The target is a DUF4242 domain-containing protein from Actinomycetes.

Target sequence: MYLAIVTLVPGAATPRQPIDEQVLVDVLWTRVTPTDRIEHISTAVSADVIELGFYVHAENRREADRAARSIGDRACGTVPVLREWRPAPGARDQ

Starting nanobody, numbered sequentially along the chain: QVQLQESGGGLVQPGGSLRLSCAASGTSDGLIAMGWYRQAPGKERELVASIRLRDRTKYAESVEGRFTISRDNVKNTLYLQMNSLKPEDTAMYYCRDRVSLSWGQGTQVTVSS

A model of the two together, with the target as the first chain:
């Protein structure tokens, strides 16, 4: 089991709407498939950062991070409350 | 875009019952997280009941035990069963899709003798 974190940052200078973390978790679950092998989802929301935590049954850290990134990308493209957010580029995008 | 239409409001005597409906259209995800809100004249809009994924519900203390939120995912319809109605339940009732942040136009509930 691996905890994989996807970090989101604001996109353009667009007014942000408040984020209900319970609703965010619910919507994230609708973007997960059985093949993602997600056991649990957690979130942390701050003024400038959203962290999505995925607990993944993967063979290794790299597969877990790839699965989490894929879910994060799907969510940012389709979830209205995340429309103004983008995945942060990171040195550990494995 | 999500559109919400409430119905089922009306005039009812104290102790009576009403069932509100909220028909949702334009959603590709269905009813994931929904709520009923109400606003009496001169008051702020308040949460009455909410329902989330896996049927997790929450109620305002003033309505707990008397009101029941439910949904029909086949018909994309949210319900509020209101029993043992009191004059203080008089308000405009609004449906909200908490995913799209959309509101309905509201349905009036009036409880009086």
């Amino acid at each position: 089991m691996y905890l994989a974190i996807v970090t989101l940052v604001p996109g353009a200078a667009t007014p942000r709407q408040p984020i209900d973390e319970q609703v965010l978790v619910d919507v994230l679950w609708t973007r997960v498939t059985p093949t993602d092998r997600i056991e649990h989802i957690s979130t942390a929301v701050s003024a400038d950062v959203i962290e999505l935590g995925f607990y993944v049954h993967a063979e290794n850290r790299r597969e877990a991070d790839r699965a989490a990134r894929s879910i994060g990308d799907r969510a940012c493209g389709t979830v209205p409350v995340l429309r103004e957010w983008r995945p942060a580029p990171g040195a550990r995008d494995q | 875009q999500v559109q919400l239409q409430e119905s089922g409001g009306g005039l009812v005597q104290p102790g009576g019952s009403l069932r509100l409906s909220c028909a949702a259209s334009g959603t590709s995800d269905g009813l994931i997280a929904m709520g009923w809100y109400r606003q009496a004249p001169g008051k702020e809009r308040e949460l009455v009941a909410s329902i989330r994924l896996r049927d997790r519900t929450k109620y305002a203390e003033s309505v707990e035990g008397r009101f029941t939120i439910s949904r029909d995912n086949v018909k994309n319809t949210l319900y509020l069963q209101m029993n043992s109605l009191k004059p203080e339940d008089t308000a405009m009732y609004y449906c909200r899709d908490r995913v799209s942040l959309s509101w309905g136009q509201g349905t009036q509930v009036t409880v009086s003798s």

All structures and binding changes come from computational assessment of predicted interfaces, not from measurement.

Trial 1 combines R52H and R98H. In the binder's CDR2, Arg52 hydrogen-bonds to the backbone of target Gln22 and forms a salt bridge with Asp26. In CDR3, Arg98 pairs with target Asp20 and rests against Val23. The variant is predicted to bind far less strongly than the starting design, which remains the incumbent. No reliable pose emerges. Histidine is shorter and mostly uncharged, so losing the salt bridges may be responsible.

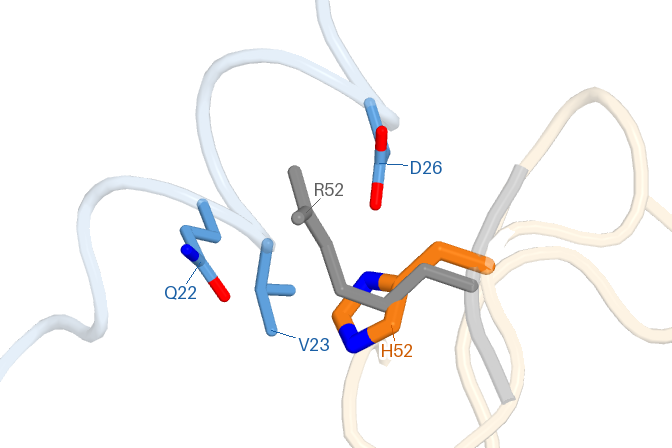
R52H beside target Gln22, Val23 and Asp26, with the old side chain gray, the new one orange and target residues blue. Only one of the repeated predictions is pictured each time, with dashes for its possible hydrogen bonds; some don't hold up in repeat predictions, and the text doesn't count them.

Trial 2 pairs R52D, at the arginine bridging to target Asp26, with L101F, at a CDR3 leucine touching target Gln17. Carrying both, the binder forms a much weaker predicted interaction than the incumbent. Its placement is uncertain, but an aspartate facing target Asp26 would plausibly be repelled.

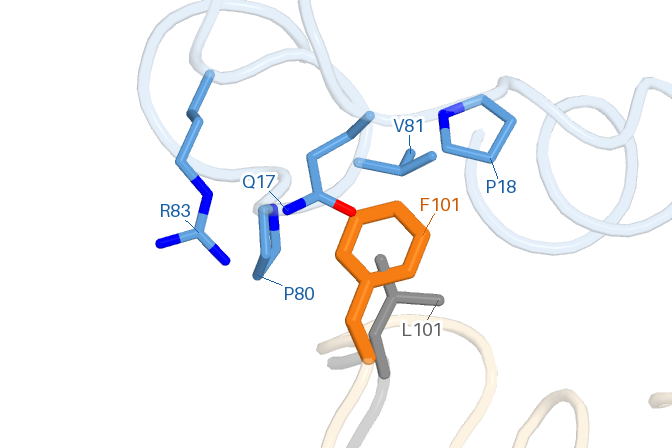
L101F with target Gln17, Pro80 and Val81.

Trial 3 makes R52H, again at the partner of target Asp26, and S100Y, at a CDR3 serine with no steady contact. Predicted binding is greatly enhanced, and this variant becomes the incumbent. His52 lies against target Gln22 and hydrogen-bonds to Asp26. Tyr100 and Leu101 meet target Pro80, while binder Val99 gains contact with target Val79 and a backbone-to-backbone hydrogen bond with Val81. The tyrosine may anchor CDR3 on this nonpolar loop, although neither replacement is tested alone.

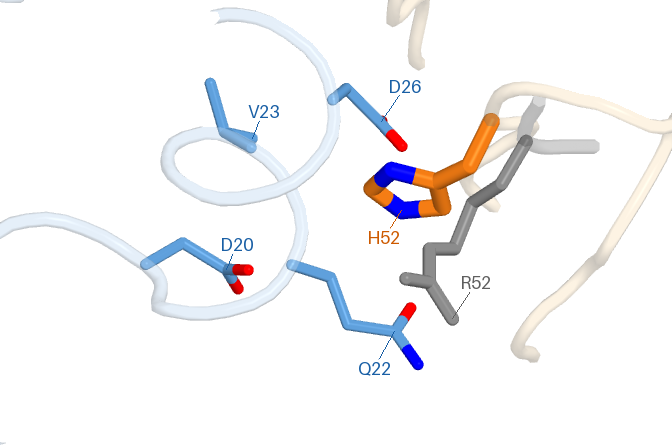
R52H with target Asp20, Gln22, Val23 and Asp26.

Trial 4 applies H52E and R98K, where the histidine bonds to target Asp26 and the arginine to Asp20. Following these replacements, predicted binding is sharply reduced, and no dependable pose is found. Lysine keeps the positive charge, so the likelier problem is glutamate beside the target's acidic Asp26.

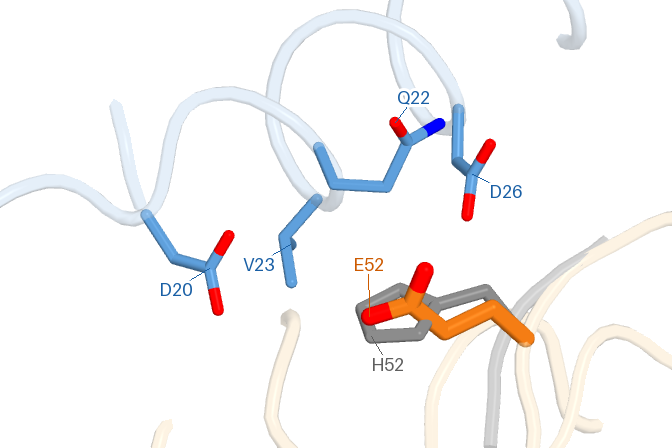
H52E with target Asp20, Gln22, Val23 and Asp26.

Trial 5 combines H52R, at the histidine bonded to target Asp26, with V99A, at a valine touching target Val27, Val79 and Val81. The computed affinity moves steeply downward. Arg52 regains its original bonds, but Ala99 only grazes the target, and binder Leu101 loses target Pro80. Alanine is probably too small to seat CDR3, and the restored salt bridge does not compensate.

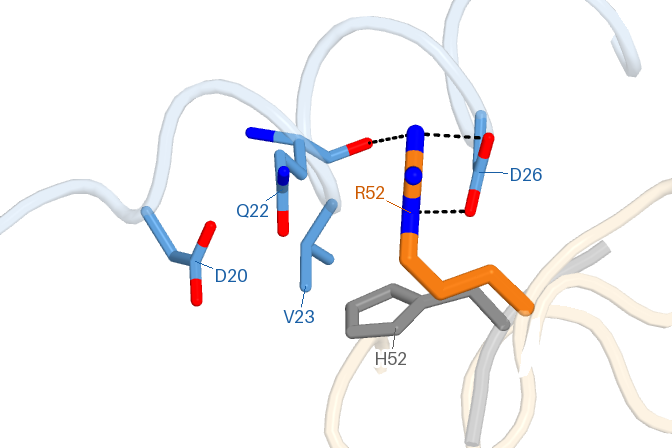
H52R with target Asp20, Gln22, Val23 and Asp26.

Trial 6 introduces H52N and Y100K, removing the rings that lie against target Gln22 and Pro80, respectively. The interface is predicted to become much weaker, with no settled pose. Asparagine offers less packing surface than histidine, and a charged lysine may suit the proline poorly.

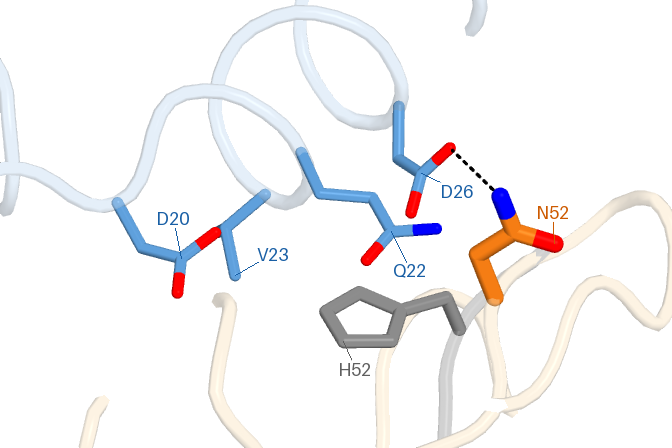
H52N with target Asp20, Gln22, Val23 and Asp26.

Trial 7 pairs L53D, at a CDR2 leucine resting on target Asp26 and Thr30, with Y100F, at the tyrosine on target Pro80. This variant is expected to bind far less strongly than the incumbent and cannot be placed reliably. Repulsion between the new aspartate and target Asp26 could explain this, as could loss of the tyrosine hydroxyl.

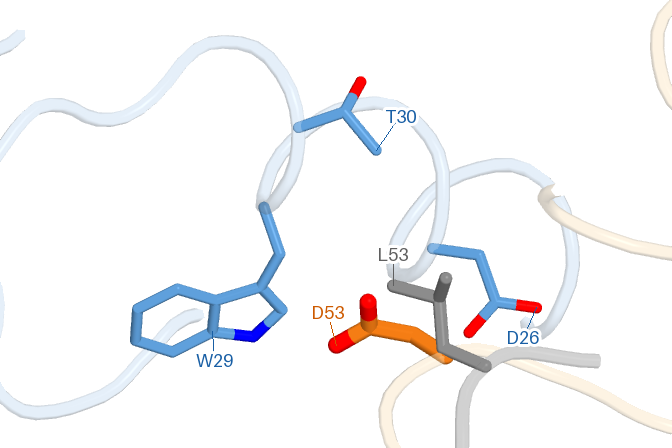
L53D with target Asp26, Trp29 and Thr30.

Trial 8 makes R56N, at a CDR2 residue without steady contact, and V99L, at the valine touching target Val27, Val79 and Val81. The binder forms a stronger predicted interaction and becomes the incumbent. Asn56 only brushes target Gln22. Leu99 keeps target Val27 and the backbone bond to Val81 but leaves Val79. Binder Ala33 shifts from target Val23 to Asp26, binder Leu53 reaches target Trp29, and Tyr100 gains a hydrogen bond to target Arg31. The larger leucine may reseat the binder favorably, though its effect cannot be separated from that of R56N.

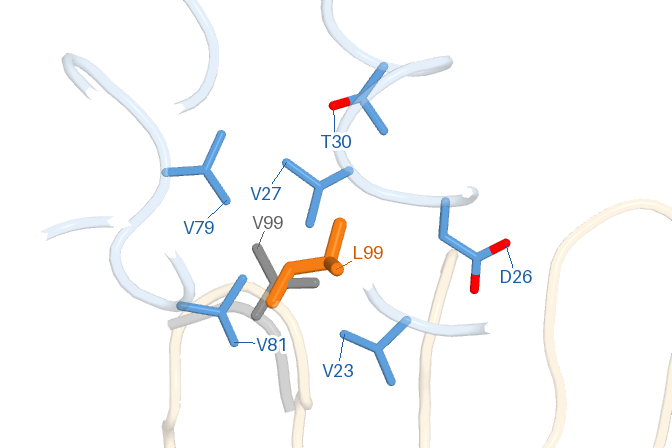
V99L with target Val23, Val27, Val79 and Val81.

Trial 9 applies D29N and Y100H. Asp29, in the binder's CDR1, forms a salt bridge with target Arg31, to which Tyr100 also bonds. Predicted binding is greatly diminished, and the pose is unresolved. Neutralizing the aspartate and shortening the aromatic side chain probably loosen the hold on that arginine.

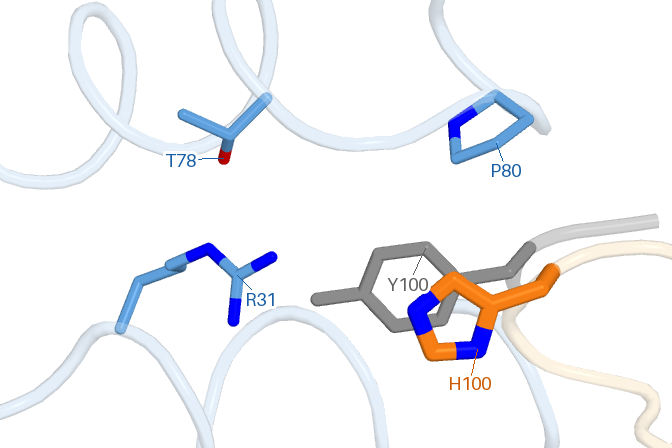
Y100H with target Arg31, Thr78 and Pro80.

Trial 10 combines L53Y and Y100L. Leu53 touches target Trp29 and bonds to Asp26 through its own backbone, while Tyr100 spans target Arg31 and Pro80. Modelled binding is heavily reduced, without a credible pose. Tyrosine may crowd position 53, and a leucine side chain at 100 cannot hydrogen-bond.

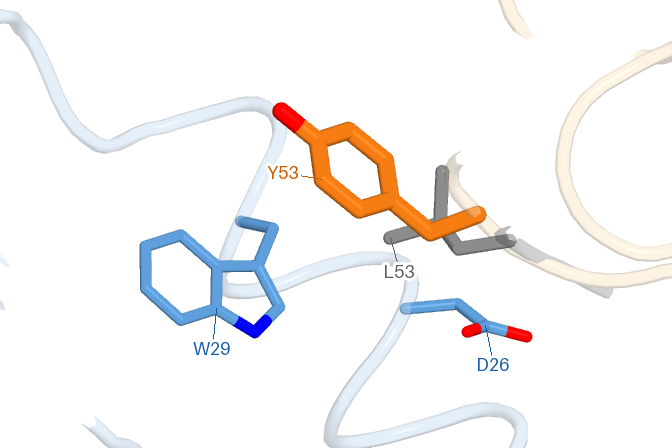
L53Y with target Asp26 and Trp29.

Trial 11 pairs A33M, at a CDR1 alanine against target Asp26, with R98I, at the arginine contacting target Asp20 and Val23. The predicted affinity falls a long way, and no firm pose results. Methionine may not fit against the target helix, or the lost salt bridge may matter.

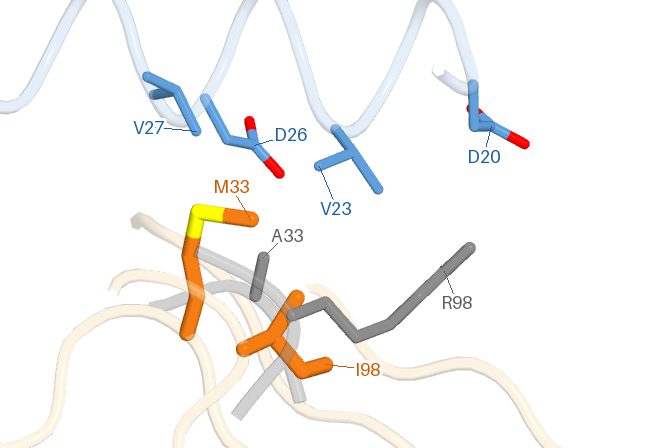
A33M and R98I with target Asp20, Val23, Asp26 and Val27.

Trial 12 introduces H52N and Y100L. His52 now touches target Gln22, Val23 and Asp26, and Tyr100 holds target Arg31 and Pro80. The interface is expected to weaken greatly, and its geometry is uncertain. Both replacements have appeared in losing pairs, and either missing ring could account for the result.

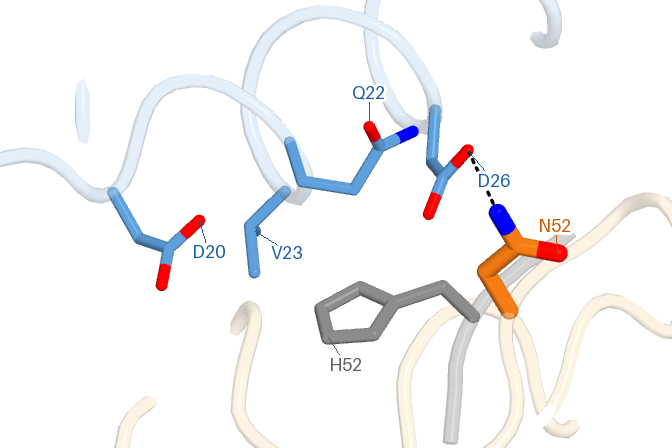
H52N with target Asp20, Gln22, Val23 and Asp26.

Trial 13 makes A33K, at the alanine on target Asp26, and Y100I, at the tyrosine on target Arg31 and Pro80. The variant is predicted to bind far less strongly than the incumbent, with no trustworthy pose. Lysine could in principle pair with the aspartate but may lack room, while isoleucine gives up the ring and hydroxyl.

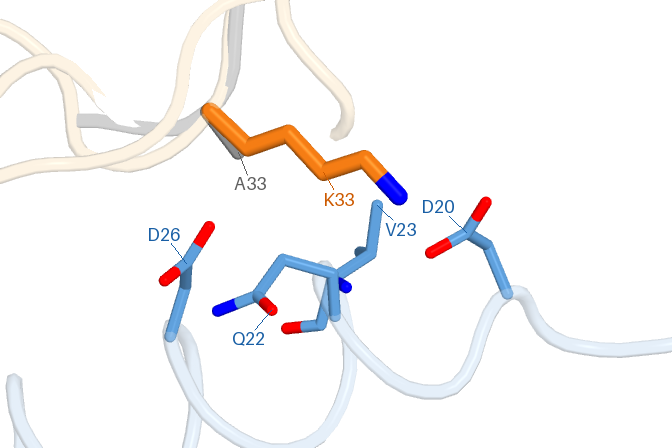
A33K laid onto the incumbent's pose, with target Asp20, Gln22, Val23 and Asp26.

Trial 14 applies L53F, at the leucine on target Asp26 and Trp29, and Y100S, at the tyrosine on target Arg31 and Pro80. The binder's computed interaction is much weaker than the incumbent's, and its position is undetermined. Serine is probably too short to reach either partner, and phenylalanine may be too bulky at 53.

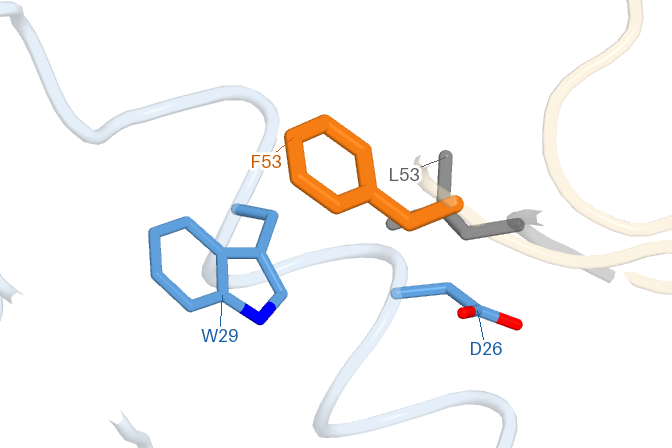
L53F with target Asp26 and Trp29.

Trial 15 combines I32L, at a CDR1 isoleucine against target Asp26 and Thr30, with H52Y, at the histidine bonded to target Asp26. Predicted binding is severely diminished, and no pose is convincing. The longer tyrosine may be unable to reproduce histidine's bond, and leucine's different branching could disturb the fit to the helix.

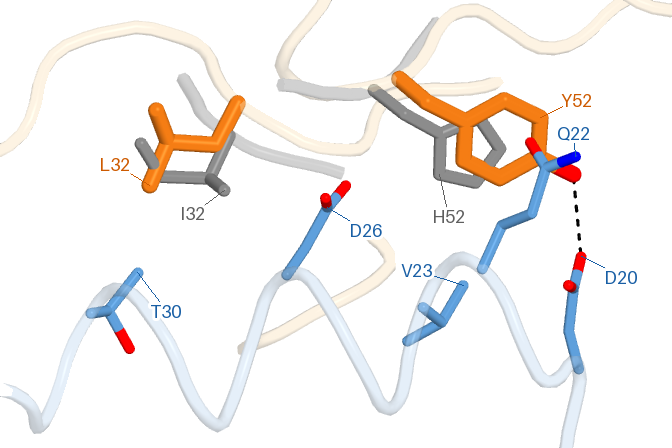
H52Y and I32L with target Gln22, Asp26 and Thr30.

Trial 16 pairs D29E, at the aspartate bridging to target Arg31, with L99F, at the leucine contacting target Val27 and Val81. Expected binding is greatly reduced, with no assured pose. Charge and hydrophobicity are both conserved, which suggests that one or both side chains are too large.

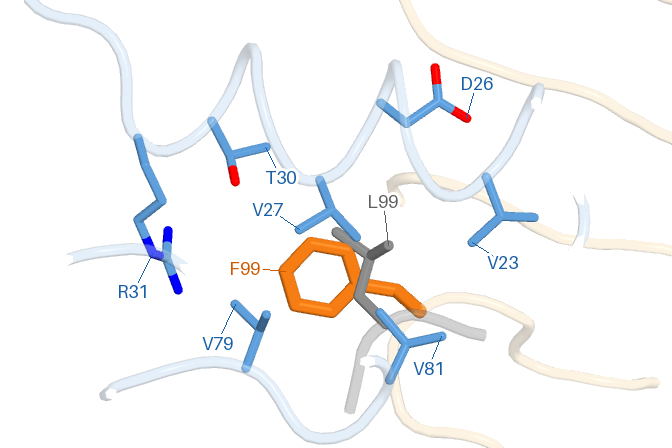
L99F with target Val27, Val79 and Val81.

Trial 17 introduces S28I, at a CDR1 serine without steady contact, and R98I, at the arginine contacting target Asp20 and Val23. The predicted affinity moves upward, and the variant becomes the incumbent. Ile28 makes no lasting contact either. Ile98 keeps target Val23, a good nonpolar match, while Lys58 in the binder's CDR2 takes over the salt bridge to target Asp20. Arg98 thus appears dispensable, making A33M the likelier cause of the loss in trial 11. The contacts do not show what S28I contributes.

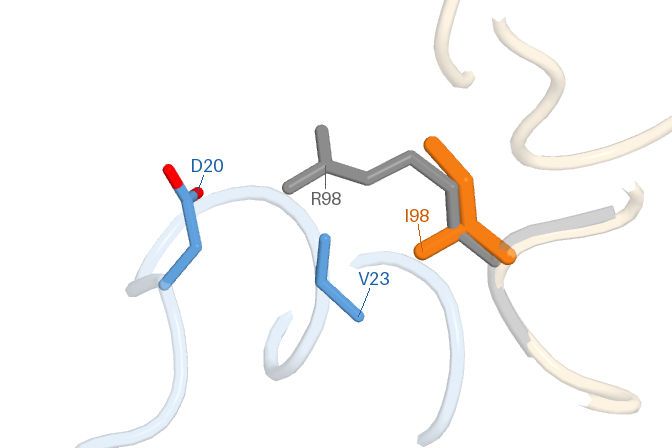
R98I with target Asp20 and Val23.

Trial 18 makes D29G and L101S. Binder Asp29 touches target Thr30 and pairs with Arg31, and Leu101 lies on target Pro80 and Val81. The modelled interface becomes far weaker and has no well-defined pose. The small side chains presumably forfeit both the salt bridge and the hydrophobic packing.

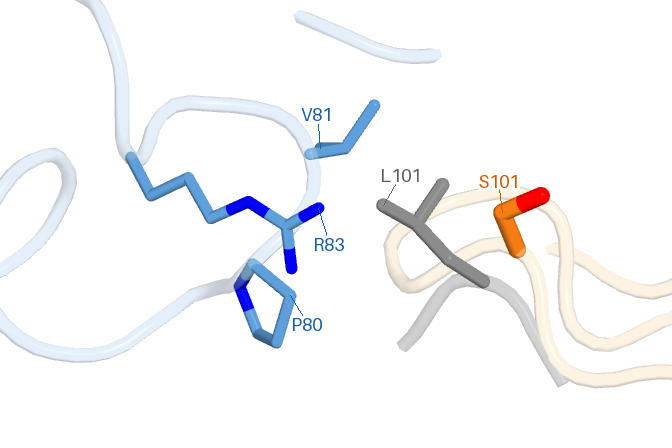
L101S laid onto the incumbent's pose, with target Pro80, Val81 and Arg83.

Trial 19 applies D29K and L101R to the same partners of target Arg31 and of Pro80 and Val81. The variant is predicted to bind far less strongly than the incumbent and cannot be positioned with confidence. Lysine likely repels target Arg31, while the new arginine brings charge to a nonpolar patch.

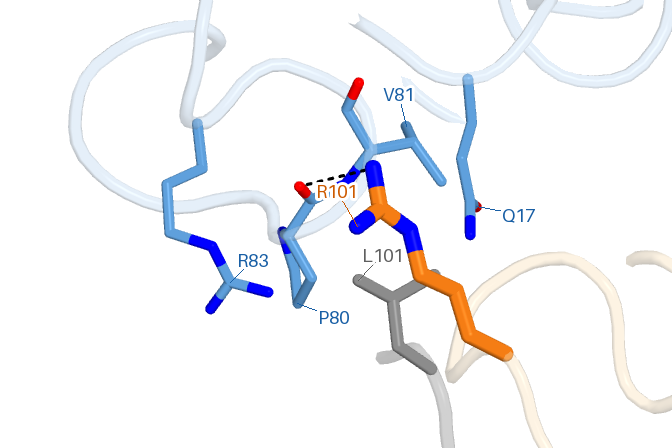
L101R with target Gln17, Pro80, Val81 and Arg83.

The best design comes from trial 17 and carries S28I, R52H, R56N, R98I, V99L and S100Y. Its interface is modelled with confidence, and it is predicted to bind far more strongly than the starting nanobody.

Final sequence: QVQLQESGGGLVQPGGSLRLSCAASGTIDGLIAMGWYRQAPGKERELVASIHLRDNTKYAESVEGRFTISRDNVKNTLYLQMNSLKPEDTAMYYCRDILYLSWGQGTQVTVSS

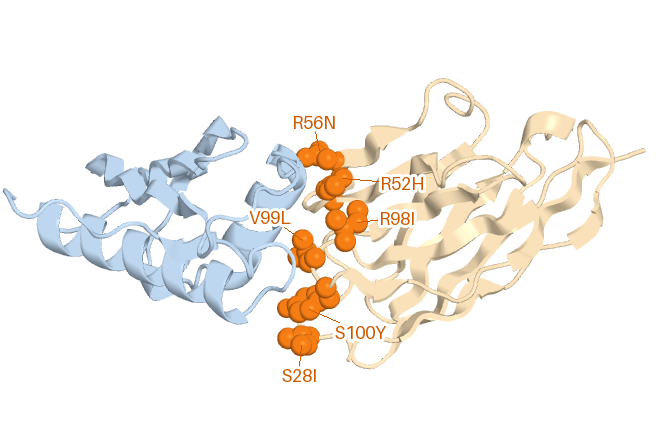
The final complex, with the target pale blue, the binder pale orange and the side chains that differ from the start as orange spheres.

The predictions favor a binder that holds both the target helix from Gln22 to Arg31 and the loop at Pro80 and Val81. On the helix, target Asp26 is central, accepting hydrogen bonds from binder His52 and the backbone of Leu53, with Ile32 and Ala33 packed alongside. Charged partners suit the flanks, with binder Asp29 facing target Arg31 and binder Lys58 facing target Asp20. In CDR3, the favored residues are medium-sized aliphatic ones, namely Ile98 on target Val23, Leu99 on Val27 with a backbone bond to Val81, and Leu101 on Pro80 and Val81. Binder Tyr100 links helix and loop through target Arg31 and Pro80.

The predictions disfavor acids at binder positions 52 and 53, long side chains at 33, aromatics at 53, alanine or phenylalanine at 99, polar residues at 101, and every tested substitute for Asp29 or Tyr100. Because all replacements come in pairs, these single-position preferences remain inferences.